# Side-chain changes in a minibinder against an SgcJ/EcaC family oxidoreductase

The target was an SgcJ/EcaC family oxidoreductase from Pseudomonadota, possibly a single domain of it: MGRSEDNVSESARKGVEVLVARLLEASRQHDAAACAALFTENGVILSPYGTEARGRSAIESTHREWFEEGETNKRMELLEVGASGDVGYCILAYAGDYLQPDGSYSTESGKSVSVLKRQSSGEWKIHVSSLNSDKPPLA

The starting minibinder was: GITLAELEEEMRELVEEELPELLREPGLSAREIRSRTVSAVAAALARRHPQFDEEVLRAYIRRFRRRNGLNNP

All structures here were computed rather than measured, so every effect on binding is a prediction.

## The acidic helix and the Pro101 loop

In trial 1, the variant with Arg31 to Tyr and Arg62 to Trp was a better predicted binder than the starting design. These arginines, on the binder's second and third helices, had formed salt bridges with the target's Glu65 and Glu68, respectively. Tyr31 lay against Glu65 and hydrogen-bonded to Glu68, while Trp62 spread across Glu65, Glu68 and Glu69. Covering the glutamates' carbon stems with rings may have been worth more than exposed charge pairs. This design became the current lead.

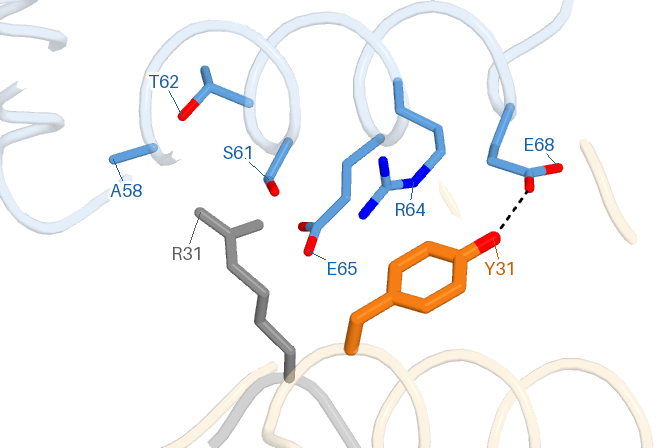
Arg31 to Tyr near the target's Ser61, Arg64, Glu65 and Glu68, with the old side chain gray, the new one orange and target residues blue. These views use one predicted model apiece and draw its polar contacts as dashes; the description keeps to bonds found in a majority of the models.

In trial 2, Leu57 to Phe with Tyr60 to Trp appeared unfavorable to modeled binding when placed in the current lead. Both third-helix positions still touched the target's Pro101, but Trp60 lost the tyrosine's contact with neighboring Gln100. The larger rings may have fitted this loop less well, though either could have been responsible.

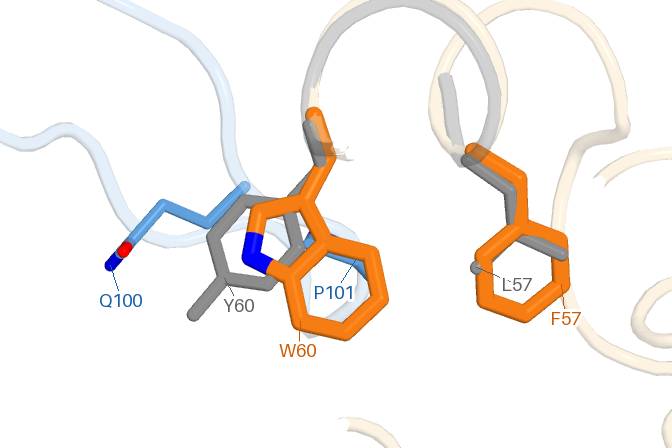
Tyr60 to Trp and Leu57 to Phe beside the target's Gln100 and Pro101.

Introducing Arg12 to Leu and Tyr60 to Val in trial 3 decreased predicted affinity. Position 12, on the binder's first helix, made no lasting target contact either way. Val60 reached only the target's Pro101, and the binder's Leu4 came away from the loop. Proline stacks well against aromatic faces, which a small, branched valine cannot supply.

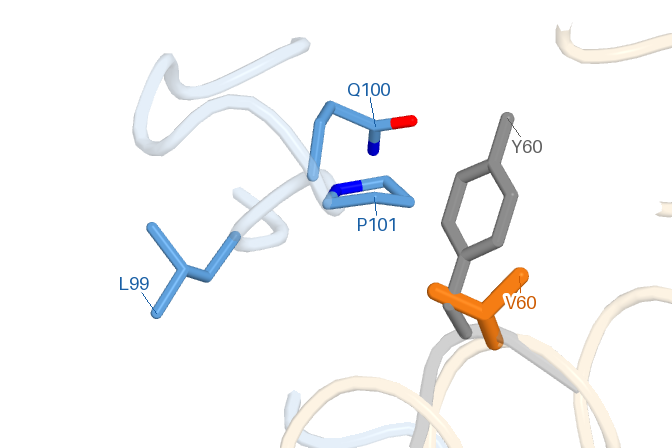
Tyr60 to Val with the target's Leu99, Gln100 and Pro101.

Trial 4 combined Leu4 to Glu with Tyr60 to Arg, giving a worse predicted binder than the current lead. Leu4, on the first helix, had covered the target's Gln100, Pro101 and Asp102, whereas glutamate only grazed Gln100. Arg60 kept the Pro101 contact and hydrogen-bonded to Gln100, but this apparently did not make up for putting charges where greasy and aromatic surfaces had been.

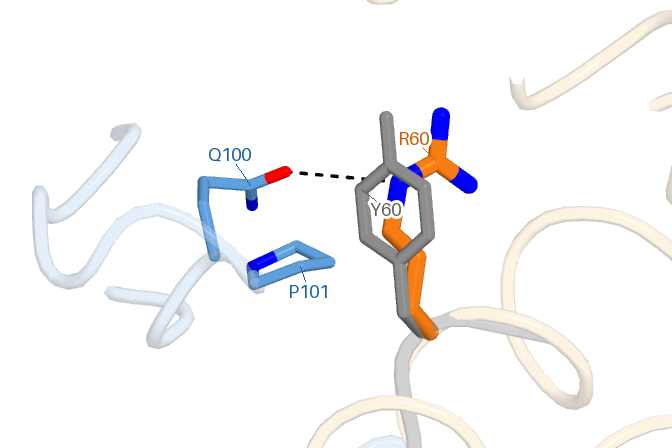
Tyr60 to Arg next to the target's Gln100 and Pro101.

In trial 5, Phe52 to Tyr with Trp62 to Arg seemed unfavorable to predicted binding. Position 52, in a binder loop, met the target's Pro101 with either ring. Arg62 recovered its salt bridge with Glu68 but gave up the tryptophan's coverage of Glu65 and Glu69, and the binder's Tyr60 lost touch with Gln100. This suggested that broad coverage mattered at 62, although the added hydroxyl at 52 could have contributed.

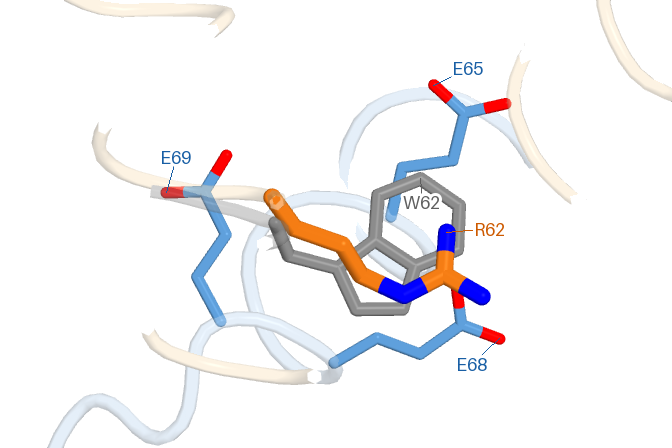
Trp62 to Arg facing the target's Glu65, Glu68 and Glu69.

Introducing Val56 to Asn and Ala59 to Met in trial 6 left computed affinity about the same. On the third helix, Asn56 traded valine's contact with the target's Leu99 for glancing ones along the loop. Met59 kept alanine's contact with Glu69 and extended to Gly70 and Leu99, perhaps replacing the lost nonpolar packing. The current lead was retained.

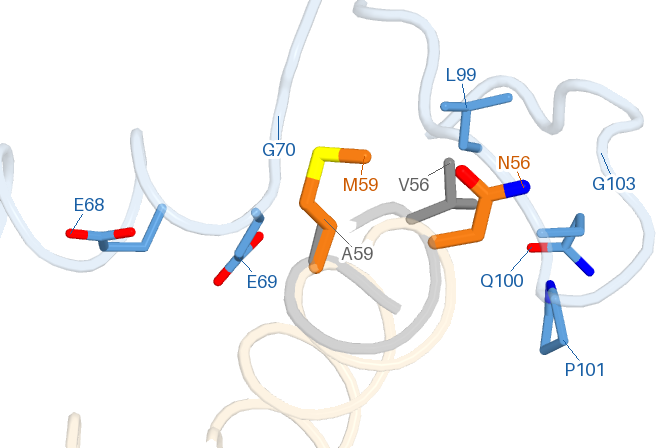
Ala59 to Met and Val56 to Asn among the target's Glu69, Gly70, Leu99, Gln100 and Pro101.

In trial 7, the variant with Tyr60 to Leu and Asn68 to Val was predicted to bind far worse than the current lead. Leu60 held the target's Pro101 but not Gln100, and Val68, at the end of the third helix, lost asparagine's contact with Leu138. The whole binder shifted, loosening its Leu4 and Leu7 from the loop. With both ends of the interface disturbed, neither change could be singled out.

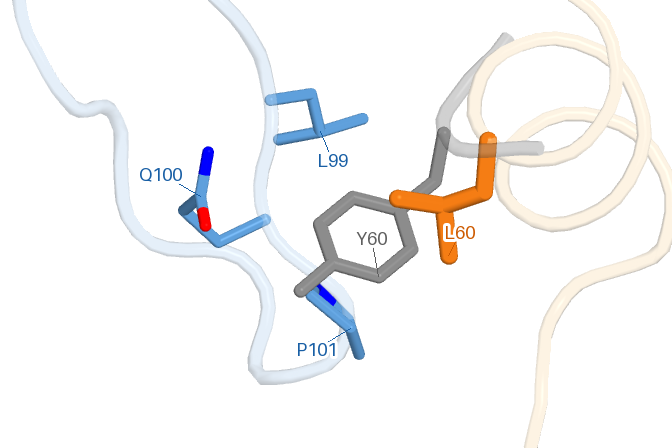
Tyr60 to Leu near the target's Leu99, Gln100 and Pro101.

## Around Glu69, Tyr49 and Glu65

In trial 8, Arg63 to Gln with Arg66 to Val appeared strongly unfavorable to modeled binding. Gln63 preserved the arginine's contacts with the target's Glu69 and Tyr98, and added hydrogen bonds to Gln100 and the backbone of Glu69 and Leu99. Val66 touched only Tyr49, losing the Trp66 contact and the salt bridge to Glu69. The new hydrogen bonds were apparently a poor exchange for long, positive side chains on this face of the third helix.

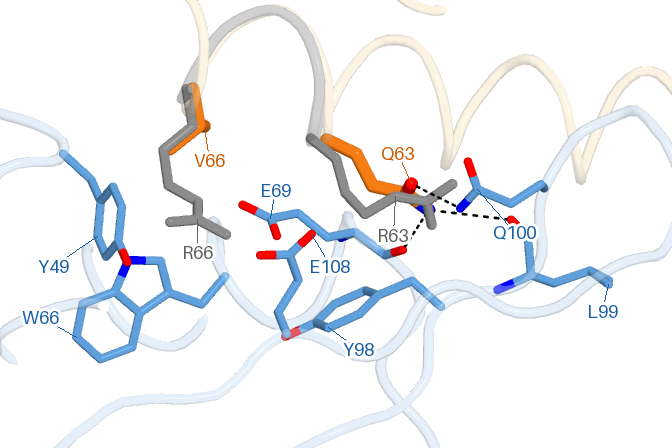
Arg63 to Gln and Arg66 to Val with the target's Tyr49, Trp66, Glu69, Tyr98 and Glu108.

Introducing Arg58 to Glu and Arg67 to Tyr in trial 9 lowered predicted affinity. Both sat on the third helix. Arg58 had only brushed the target's Glu68, and glutamate made no persistent contact. Tyr67 exchanged a salt bridge with Glu108 for packing against Tyr49 and Leu138. The cost could have come from the bulky ring, or from moving the binder's charge toward negative opposite an acidic surface.

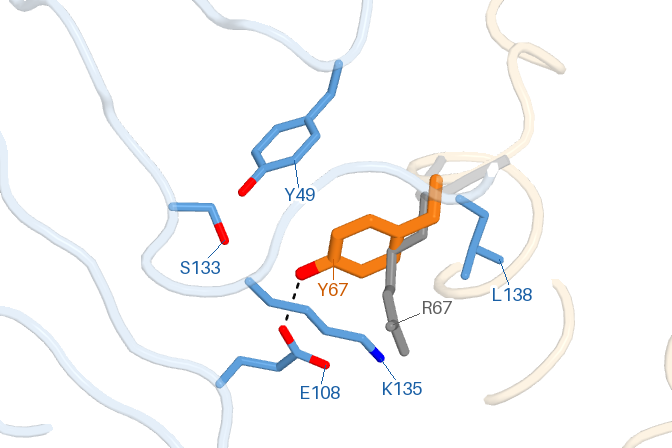
Arg67 to Tyr among the target's Tyr49, Glu108, Lys135 and Leu138.

Trial 10, with Leu7 to Phe and Tyr31 to Ser, produced a weaker predicted binder than the current lead. Phe7 met the target's Pro101 as leucine had, but its first-helix neighbor Leu4 lost the loop. Ser31 scarcely reached Glu65 and no longer hydrogen-bonded to Glu68. Serine was probably too short to cover this helix, though crowding by Phe7 was also possible.

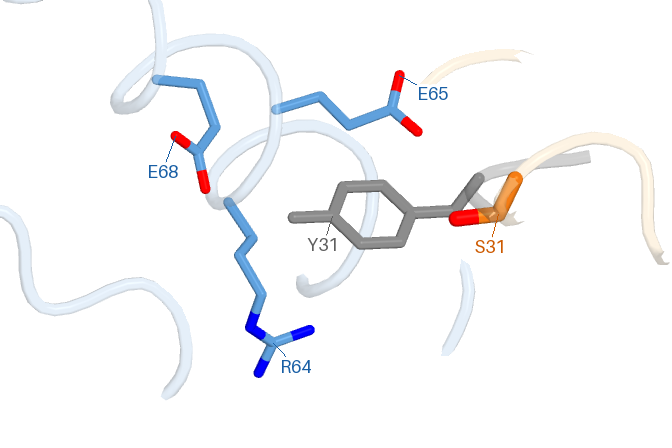
Tyr31 to Ser opposite the target's Arg64, Glu65 and Glu68.

In trial 11, Arg34 to Met with Arg66 to Gln seemed unfavorable to computed binding. Met34, on the second helix, lost the salt bridge to the target's Glu65 and found no replacement. Gln66 reduced the Glu69 salt bridge to a hydrogen bond and let go of Tyr49 and Trp66. The binder's Arg65 picked up the target's Glu65, apparently without compensating. Like valine, glutamine lacked arginine's reach and charge at 66.

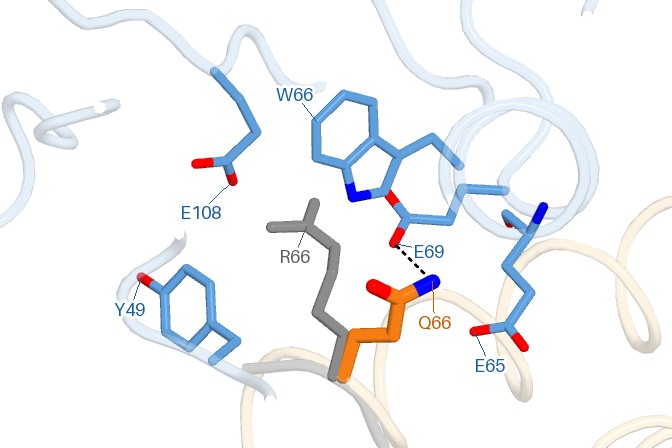
Arg66 to Gln with the target's Tyr49, Glu65, Trp66, Glu69 and Glu108.

Introducing Leu22 to Asn and Arg67 to Leu in trial 12 increased predicted affinity, and this design became the current lead. Position 22, on the first helix, stayed clear of the target. Leu67 gave up the Glu108 salt bridge and settled against the target's Tyr49, while the binder's Arg63 paired with Glu108 in the new model. A compact hydrophobic group may have suited Tyr49 better than the earlier tyrosine did, but each came with a second change.

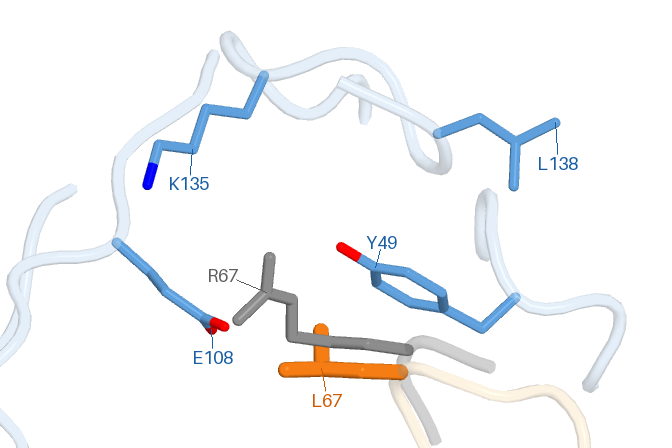
Arg67 to Leu near the target's Tyr49, Glu108, Lys135 and Leu138.

In trial 13, the variant with Val56 to Asp and Arg63 to Asp was a far worse predicted binder than the current lead. Val56 had rested on the target's Leu99, and Arg63 had lain along Glu69 and Tyr98, hydrogen-bonding to Ser106 and pairing with Glu108. The variant could not be placed reliably, so its contacts were unknown. Repulsion between Asp63 and those glutamates was a plausible cause, as was a charge beside Leu99.

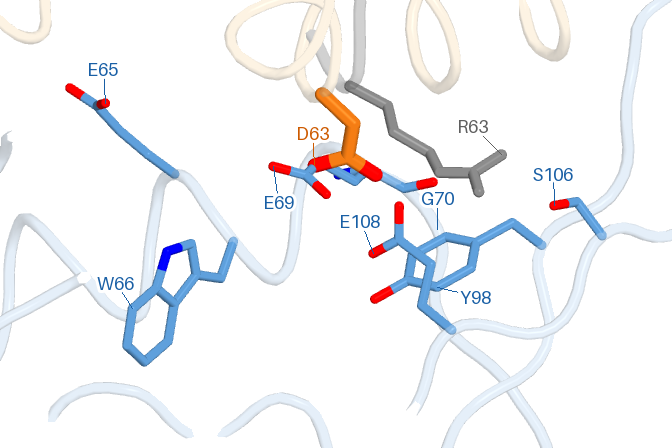
Arg63 to Asp, with the variant laid onto the earlier design's pose, near the target's Glu69, Tyr98, Ser106 and Glu108.

In trial 14, Tyr31 to Arg with Trp62 to Arg appeared strongly unfavorable to predicted binding. Arg31 formed salt bridges with the target's Glu65 and Glu68 but sat close to its positively charged Arg64, which the tyrosine had lain against. Arg62 again reached only Glu68. This reversal of the first trial supported the aromatic pair, and showed that extra salt bridges need not improve a design.

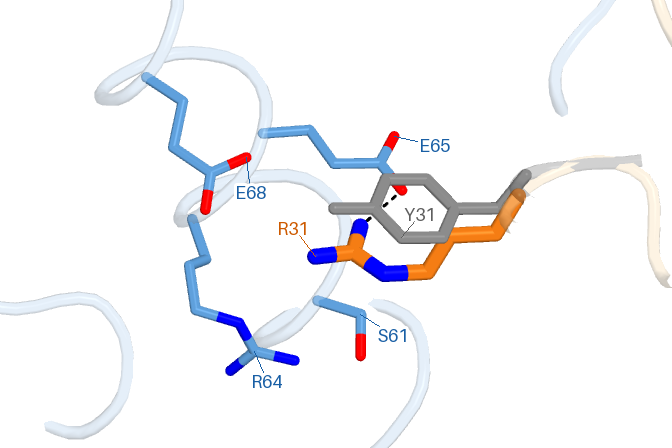
Tyr31 to Arg, with the old binder laid onto the new pose, beside the target's Ser61, Arg64, Glu65 and Glu68.

Introducing Glu25 to Val and Arg34 to Lys in trial 15 raised modeled affinity, making this design the current lead. Position 25, in a binder loop, had no regular target contact before or after. Lys34 kept the salt bridge with the target's Glu65 and also lay against that side chain, while the binder's Tyr31 gained packing with Glu68. A snugger fit could have helped, as could removing a negative charge from the binder.

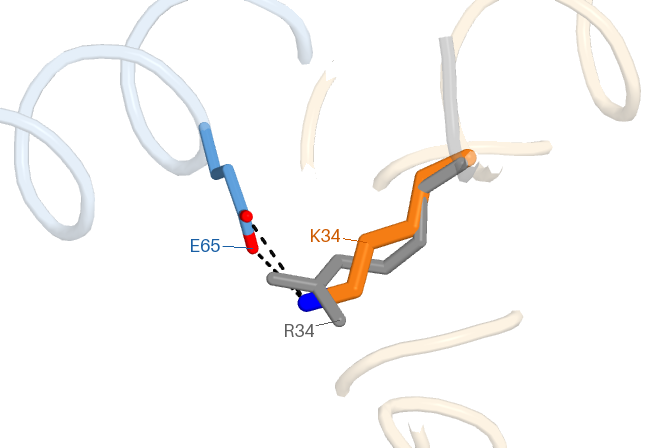
Arg34 to Lys beside the target's Glu65.

## Glu68 and the Gln100–Pro101 edge

In trial 16, the variant with Ala30 to Pro and Ala59 to Ser was predicted to bind about as well as the current lead, which was kept. Position 30, at the start of the second helix, remained off the interface. Ser59 still touched the target's Glu69 and added a hydrogen bond to the backbone of Glu68, perhaps worth little more than the bonds to water it replaced.

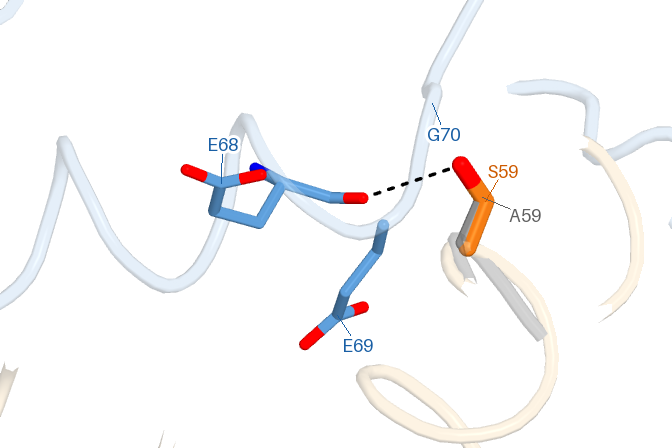
Ala59 to Ser with the target's Glu68, Glu69 and Gly70.

In trial 17, Tyr31 to Phe with Tyr60 to His seemed inconsequential for computed binding and was not carried forward. Phe31 still covered the target's Arg64, Glu65 and Glu68 without the hydrogen bond, suggesting that the ring mattered more than the hydroxyl. His60 kept Pro101 but lost Gln100, and the binder's Leu4 lost Gln100 and Asp102. Similar losses in earlier trials therefore could not by themselves explain those outcomes.

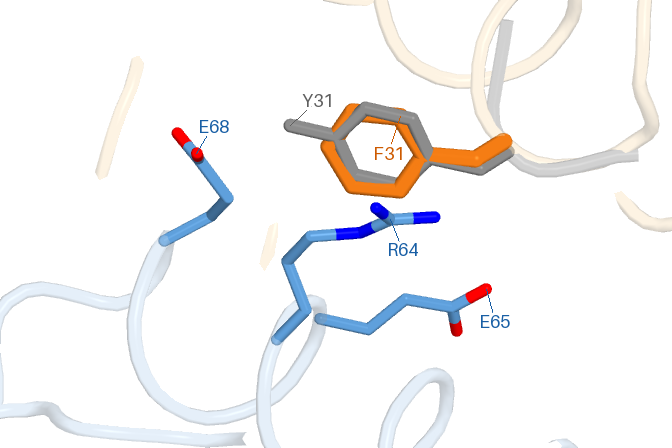
Tyr31 to Phe against the target's Arg64, Glu65 and Glu68.

Introducing Glu13 to Ala and Tyr60 to His in trial 18 left predicted affinity essentially unchanged, so the current lead stood. Position 13, on the first helix, did not engage the target, and removing its charge brought no evident gain. Here His60 touched both Gln100 and Pro101 on the target, as tyrosine had, consistent with a flat ring of modest size being enough.

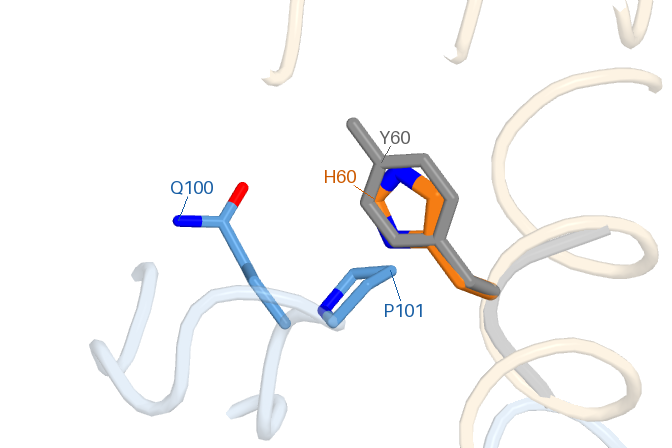
Tyr60 to His beside the target's Gln100 and Pro101.

Trial 19 paired Ala59 to Ser with Tyr60 to His, and the variant was about as good a predicted binder as the current lead. Ser59 again hydrogen-bonded to the backbone of the target's Glu68, and His60 preserved tyrosine's contacts with Gln100 and Pro101. Both appeared to be tolerated alternatives, and neither was adopted.

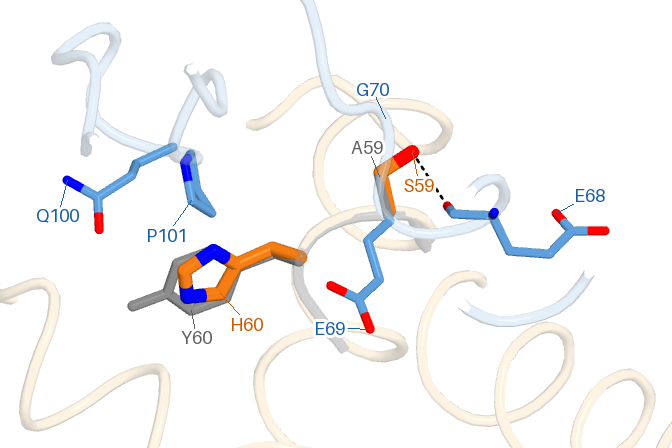
Ala59 to Ser and Tyr60 to His with the target's Glu68, Glu69, Gly70, Gln100 and Pro101.

## What this target wants from a binder

The best design overall came from trial 15 and carried Leu22 to Asn, Glu25 to Val, Arg31 to Tyr, Arg34 to Lys, Arg62 to Trp and Arg67 to Leu. It was predicted to bind far better than the starting design, with a confidently modeled interface.

Its sequence was: GITLAELEEEMRELVEEELPENLRVPGLSAYEIKSRTVSAVAAALARRHPQFDEEVLRAYIWRFRRLNGLNNP

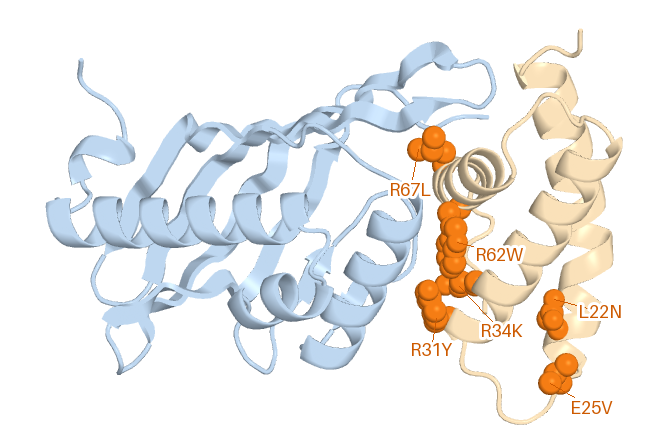
The whole final complex, with the target pale blue, the binder pale orange and side chains that differ from the start shown as orange spheres.

Changes always came in pairs, so preferences at single positions remained inferences. Over the target's acidic helix, the predictions favored aromatic coverage from the binder: Tyr or Phe at 31 and Trp at 62. They also favored positive side chains nearby, with Lys34 meeting the target's Glu65, Arg58 meeting Glu68, and Arg63 and Arg66 reaching into the region around Glu69 and Glu108. At binder position 67, they favored leucine against the target's Tyr49.

Around the target's Pro101, the predictions favored a mostly nonpolar cradle of the binder's Leu4, Leu7, Phe52 and Leu57, with Val56 on the target's Leu99 and a modest flat ring, Tyr or His, at 60. Binder position 59 tolerated Ala, Ser or Met.

The predictions argued against acidic residues at binder positions 4, 56, 58 and 63, shorter neutral ones at 63 and 66, and losing the charge at 34. They also disfavored Trp, Val, Leu or Arg at 60, Ser at 31, and arginines in place of the rings at 31 and 62.